# Shaping a nanobody against an XRE family regulator

How does a binder grip a surface where long, flexible, positively charged side chains mingle with methionines? Lysine and arginine need polar partners at their tips, while their stems, like methionine, suit nonpolar company. That was the problem posed by this site on an XRE family transcriptional regulator from Methanomicrobiales.

Target sequence: MPRKNKAIVRRLMKKGFDARMSKHIKLVFMYNGCDTGIRTWVSHGTKEISDRLLSRMAEQLNLSRQQFLDLIDCRLDEAGLVAVYKEMHLL

Starting nanobody: QVQLQESGGGLVQPGGSLRLSCAASGSLSSIFLMGWYRQPPGKQREWVATIFRNGGTAYADSVKGRFAISRDNAKNTVYLQMNDLKPEDTAVYYCNALDARGESWGQGTQVTVSS

This is the structural model for those sequences.
Amino acid sequence: MPRKNKAIVRRLMKKGFDARMSKHIKLVFMYNGCDTGIRTWVSHGTKEISDRLLSRMAEQLNLSRQQFLDLIDCRLDEAGLVAVYKEMHLL
Amino acid sequence: QVQLQESGGGLVQPGGSLRLSCAASGSLSSIFLMGWYRQPPGKQREWVATIFRNGGTAYADSVKGRFAISRDNAKNTVYLQMNDLKPEDTAVYYCNALDARGESWGQGTQVTVSS
Repeated sequence: MPRKNKAIVRRLMKKGFDARMSKHIKLVFMYNGCDTGIRTWVSHGTKEISDRLLSRMAEQLNLSRQQFLDLIDCRLDEAGLVAVYKEMHLL
Repeated sequence: QVQLQESGGGLVQPGGSLRLSCAASGSLSSIFLMGWYRQPPGKQREWVATIFRNGGTAYADSVKGRFAISRDNAKNTVYLQMNDLKPEDTAVYYCNALDARGESWGQGTQVTVSS
């Protein structure tokens, strides 16, 4: 399934990420109102994200490629993401 | 989806200024990101500027220092102030918004910078 940068931004923001200003769109996972340090970046204006960039974003978010795909394809919701991060002792 | 209406385009001489407006059909507080893109003649649409929900702004290198994006939450309107305009700024300018339901585009407004 093709995945545009803006669709990924929207889906992550619906799942607890905050978009912050930088040279790129910085996406930071927020938990209980706090910046968790779990973050990734998406460029402005790019229509579709490459497989290389998908893998980079998954790595930056401490997720497997499949877990990241489940997240952006709405098979993994925010509660599920929190559970994954708690199992990893990141939260 | 939010509906977007651009206005303010026109013909302007090099070095001139122009202010574009983008009126949104709903509250700007529900919009994740708003921004401006442009499509020069014969070229692909390119990013110009973004305003974030918290008020932060970002600009393409080609317009930094000359263009300013701002918003008026009471009027649900985002602006692009364009100063020191150059012939290469000639394009159709599109307003863009991203919210929980998806991405929305205006129909565009023509900006022409010519002697």

All structures and binding effects here were computed, and none was measured. Numbering runs sequentially along each chain rather than following an antibody scheme. Each variant was built from and compared with the best design so far, called the reference.

## R to Y at position 53

The binder's R53, in CDR2, had no consistent contact with the target. With tyrosine present, the predicted grip stayed about the same. Y53 hydrogen-bonded to target D18, but an exposed bond may gain little over bonding to water. The reference kept arginine.

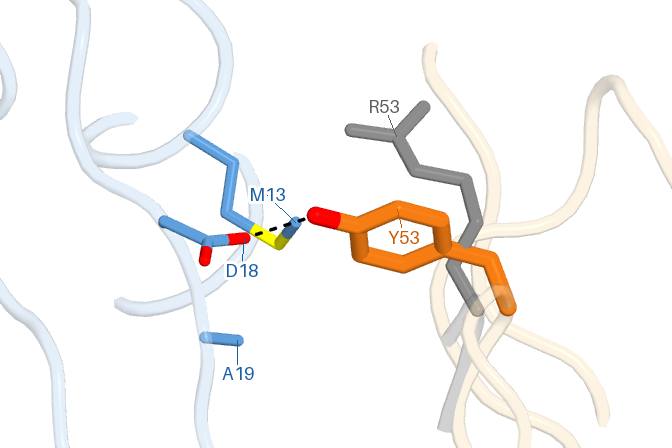
R to Y at position 53 near target M13, D18 and A19, with the old side chain gray, the new one orange and target residues blue. These views use one predicted model apiece and draw its polar contacts as dashes; a bond that most other predictions lack is treated as absent in the text.

## R to E at position 101

R101, in CDR3, only grazed target R10. Glutamate likely left complex formation unaffected. It remained just as peripheral, probably too loosely placed for the charge reversal to matter, and was not kept.

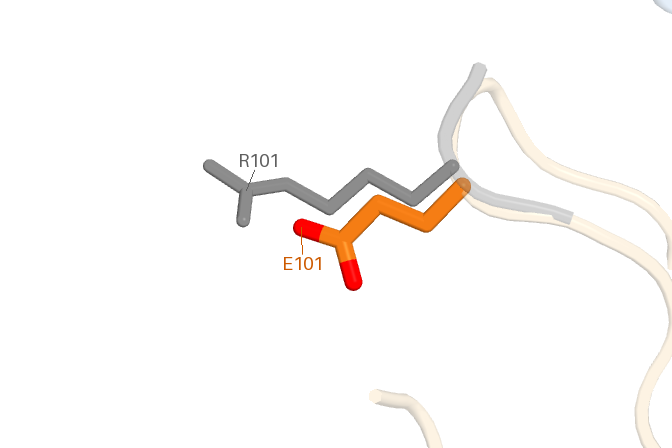
R to E at position 101, with no target residue close enough to be drawn.

## G to E at position 56

G56, in CDR2, made only glancing contact with target M21. With glutamate engineered in, the nanobody was predicted to be a tighter partner, and this became the reference.

E56 lay against M21 and hydrogen-bonded to its backbone, while binder R53 gained a salt bridge to target D18. Glutamate plausibly suited this strand because its stem could cover the methionine while its tip accepted a backbone hydrogen bond.

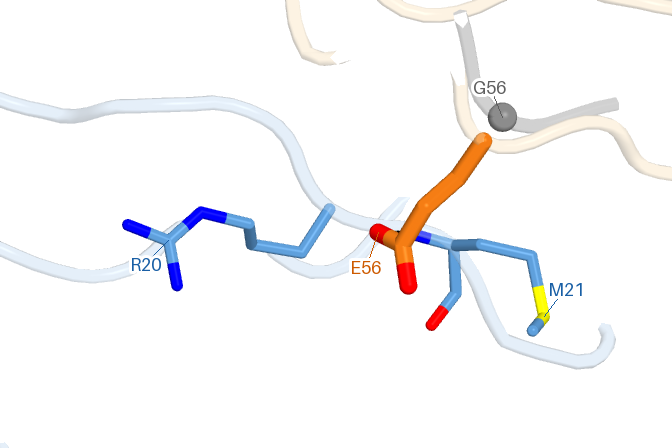
G to E at position 56 beside target R20 and M21.

## F to I at position 32, R to S at 53, N to Q at 96

F32, in CDR1, rested against target helix residues R10, M13 and K14. R53 paired with target D18, and N96, in CDR3, hydrogen-bonded to target K6. Under these changes, the modelled interface became far weaker.

No reliable binding arrangement emerged. Losing the ring, losing the charge or lengthening the amide could each have hurt, and all were discarded.

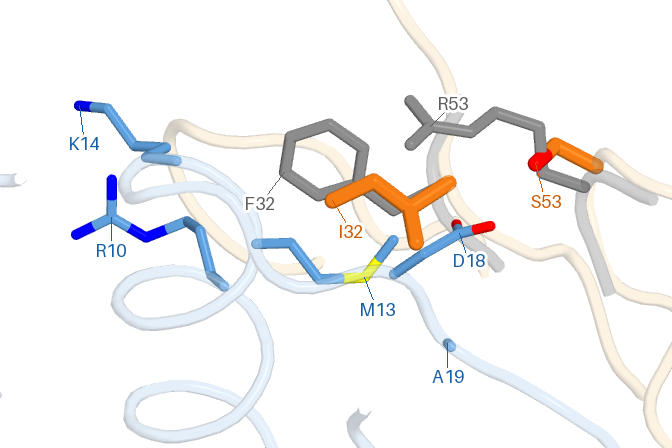
F to I at position 32 and R to S at 53, overlaid on the earlier pose near target R10, M13, K14 and D18.

## F to W at position 32, A to S at 58

F32 covered target R10, M13 and K14, while A58, in CDR2, brushed target M21, S22 and H44. With both changes present, the predicted hold tightened, giving a new reference.

W32 lay against R10 and M13, and S58 hydrogen-bonded to the S22 backbone, although binder E56 lost its backbone bond to M21. A broad indole suits arginine and methionine, and a small hydroxyl can reach nearby backbone, so either change could have supplied the gain.

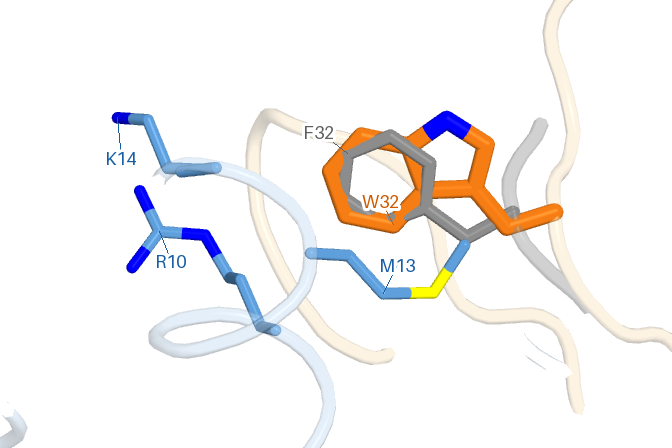
F to W at position 32 beside target R10, M13 and K14.

## E to R at position 56, L to F at 98

E56 lay against target M21, and L98, in CDR3, nestled among target K6, V9 and R10. The pair likely disfavored complex formation strongly.

The variant could not be placed with confidence and was dropped. Arginine may have been repelled by the basic surface, or phenylalanine may have crowded the helix.

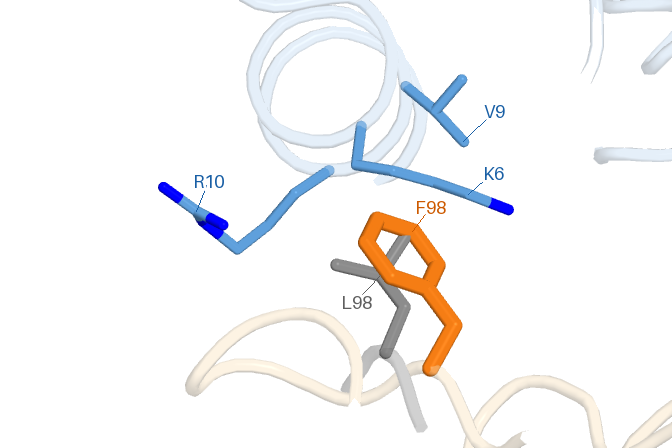
L to F at position 98 beside target K6, V9 and R10.

## N to G at position 96

N96 hydrogen-bonded to target K6. With glycine engineered in, the nanobody was predicted to be a much looser partner.

No dependable complex emerged, so asparagine stayed. Glycine removed a partner for the lysine's amino group and may also have loosened the base of CDR3.

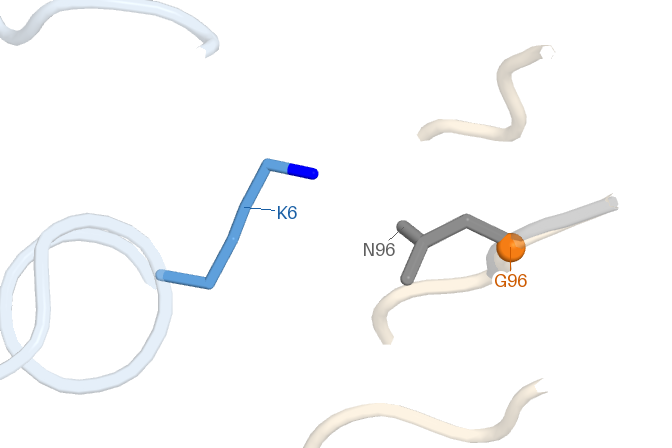
N to G at position 96, overlaid on the earlier pose near target K6.

## G to E at position 102

G102, in CDR3, only skimmed target R10. Under this change, the computed interface became neither clearly stronger nor weaker.

E102 formed no salt bridge with R10. Binder W32 picked up target K14 and binder L33 reached target I25, without evident benefit. The reference kept glycine.

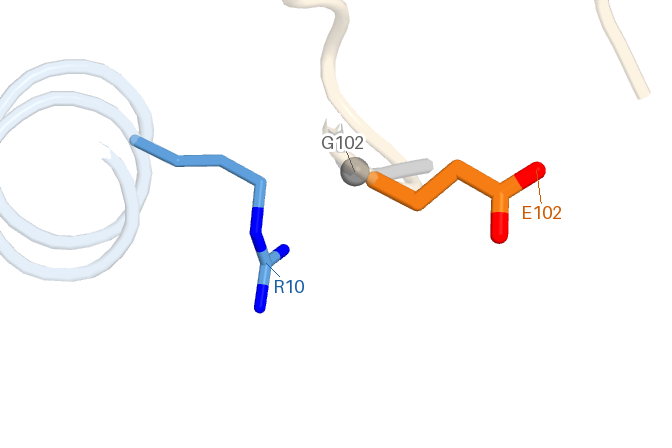
G to E at position 102 near target R10.

## R to M at position 101

R101 sat at the fringe of target R10. With methionine present, the predicted grip held steady. M101 was equally marginal, suggesting that this position cared little about charge or polarity. It was not carried forward.

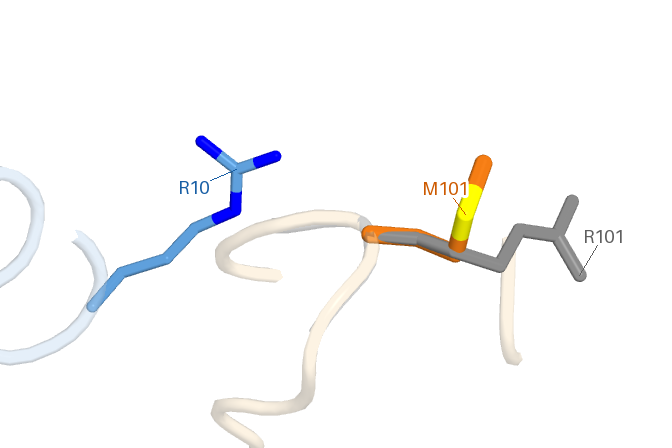
R to M at position 101 near target R10.

## F to V at position 52, L to I at 98

F52, in CDR2, spanned target A19, R20, M21, I25 and H44, while L98 met target K6, V9 and R10. Together the changes likely disfavored complex formation, and neither was kept.

V52 reached only A19 and M21, and I98 lost V9. New contacts from binder W32 and L33 apparently did not compensate. Both replacements branch close to the backbone and may have filled their spaces poorly, but their effects were not separated.

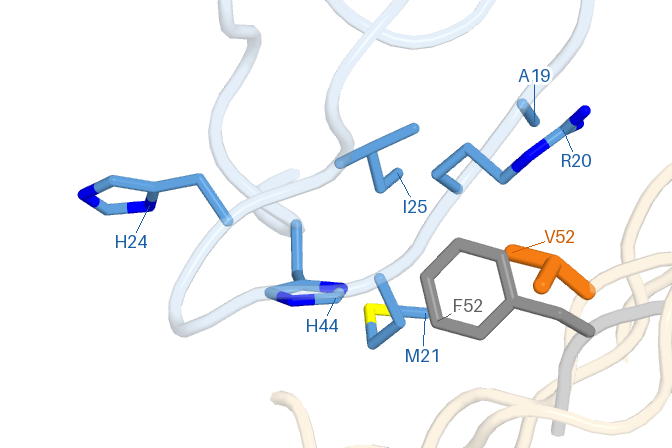
F to V at position 52 near target A19, R20, M21, I25 and H44.

## T to W at position 57, A to P at 100, R to Q at 101

T57 grazed target M21, the A100 backbone hydrogen-bonded to target R10, and R101 skimmed that arginine. With all three changes engineered in, the nanobody was predicted to be a tighter partner and became the reference.

W57 and Q101 stayed peripheral, P100 kept the backbone bond, and binder E56 regained its bond to the M21 backbone. Proline may have stiffened CDR3 in a useful shape, but the contacts did not single out a cause.

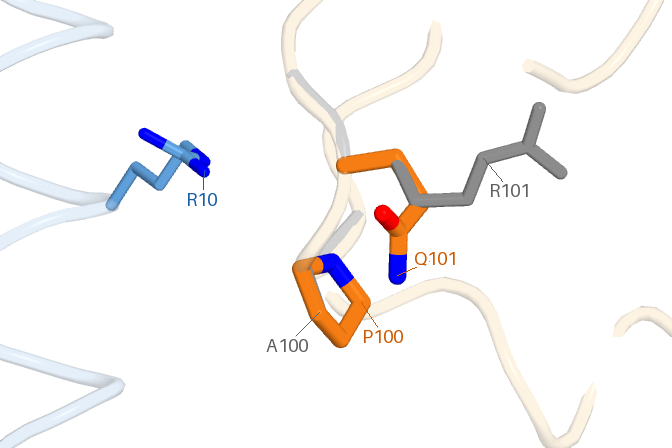
A to P at position 100 and R to Q at 101 near target R10.

## F to L at position 52

F52 lay across target A19, R20 and M21 and extended to I25 and H44. Under leucine, the modelled interface became stronger, and the reference advanced.

L52 kept the A19 to M21 stretch but gave up I25 and H44. Binder T50 and S58 closed onto M21, and S58 moved its hydrogen bond from the target's S22 backbone to that of K23. Leucine probably let CDR2 settle more snugly while still reaching R20, which valine had not.

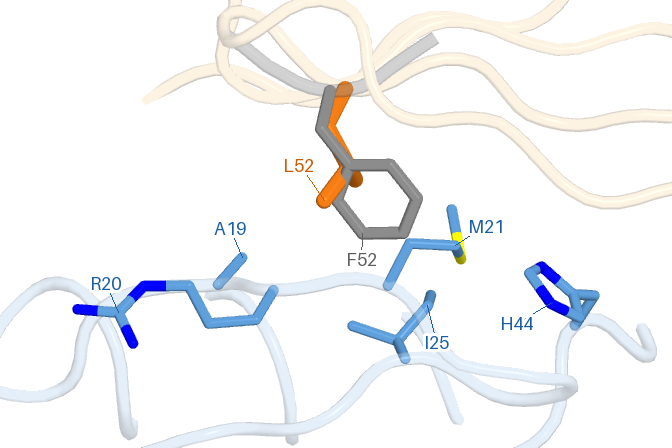
F to L at position 52 near target A19, R20, M21, I25 and H44.

## W to F at position 32, E to I at 56

W32 covered target R10 and M13, while E56 touched target M21 and bonded to its backbone. With both changes present, the predicted hold loosened greatly, and they were dropped.

F32 kept those helix contacts and added K14, to which the binder's P100 backbone also bonded. I56 touched M21 without a hydrogen bond, and the S58 bond slipped back to target S22. Losing the indole or the acidic group may have mattered, though the contacts hardly explained so large a fall.

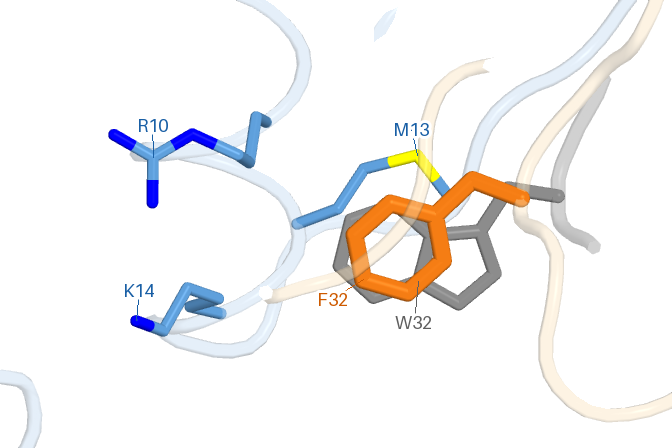
W to F at position 32 beside target R10, M13 and K14.

## E to V at position 56, S to V at 58, L to M at 98

E56 and S58 touched target M21 and bonded to the backbones of M21 and K23, respectively. L98 sat against target K6, V9 and R10. This combination likely disfavored complex formation heavily.

It gave no trustworthy pose and was set aside. Valine side chains could make neither hydrogen bond, and flexible methionine may have fitted the helix less well than leucine.

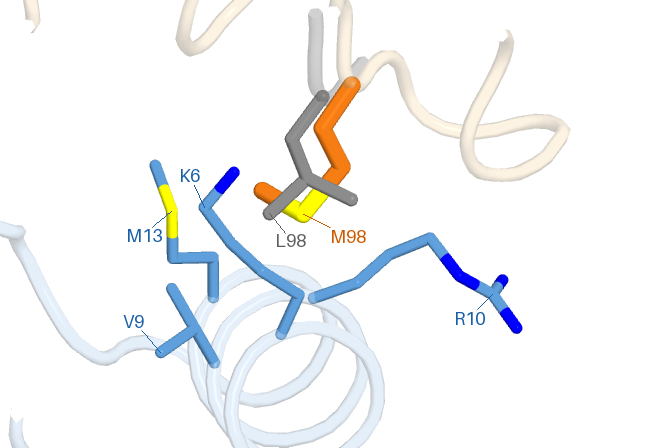
L to M at position 98 near target K6, V9, R10 and M13.

## W to Y at position 32, S to Y at 58, E to Y at 103

W32 lay against target R10 and M13, S58 met target M21 and the K23 backbone, and E103, in CDR3, rested against target K6. With three tyrosines engineered in, the nanobody was predicted to be a far looser partner.

No convincing complex emerged, and the reference stood. Tyrosine may have been too bulky at 58, and at 103 it removed a negative charge near K6, but no change was isolated.

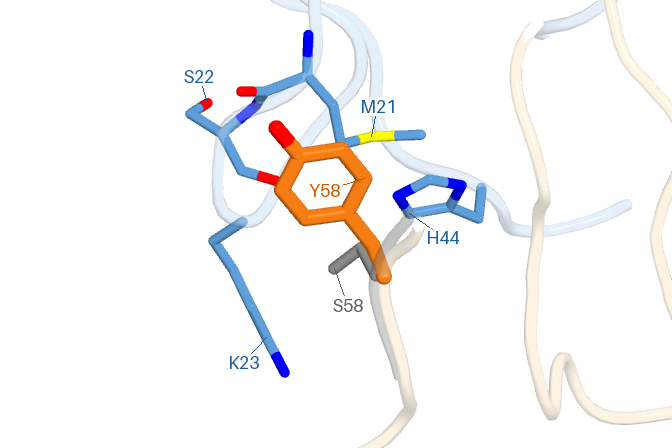
S to Y at position 58, overlaid on the earlier pose near target M21, S22, K23 and H44.

## N to P at position 96

N96 still hydrogen-bonded to target K6. Under proline, the computed interface became much weaker.

The binder's placement was uncertain, so asparagine stayed. Proline, like glycine, offered K6 no side-chain partner, and it may also have distorted the base of CDR3.

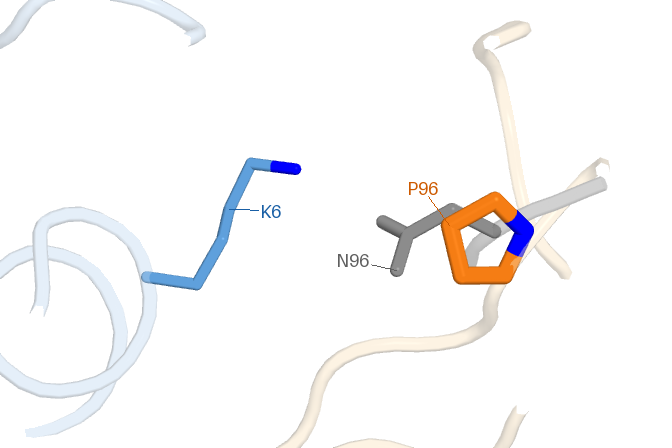
N to P at position 96, overlaid on the earlier pose near target K6.

## The resulting design

The best design was the variant that introduced L52. It also carried W32, E56, W57, S58, P100 and Q101, and was predicted to bind far better than the start, with a confidently modelled interface.

Final sequence: QVQLQESGGGLVQPGGSLRLSCAASGSLSSIWLMGWYRQPPGKQREWVATILRNGEWSYADSVKGRFAISRDNAKNTVYLQMNDLKPEDTAVYYCNALDPQGESWGQGTQVTVSS

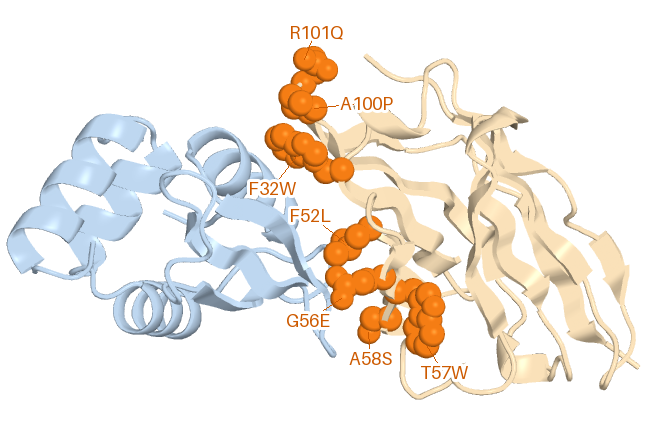
The whole final complex, with the target pale blue, the binder pale orange and side chains that differ from the start as orange spheres.

## What this target wants

Along the target helix, the predictions favored an aromatic at binder position 32 over R10 and M13, leucine at 98 against K6, V9 and R10, and a backbone bond from position 100 to R10. Target K6 was surrounded by binder L33, Y37, N96 and E103, with asparagine at 96 looking especially important.

Around target M21, they favored a medium-sized hydrophobe at 52, glutamate at 56 and a small hydroxyl at 58, combining nonpolar contact with bonds to the target backbone. Binder Y37, W47 and T50 met target H44, while D61 paired with target K23 and W105 touched target T46.

The predictions argued most directly against glycine or proline at 96. Shrinking 52 to valine, replacing L98, or swapping out E56 or S58 also looked risky, although these were tested only in combinations. Acidic residues at the peripheral positions 101 and 102 brought no predicted gain, so negative charge seemed useful only where it could reach a partner.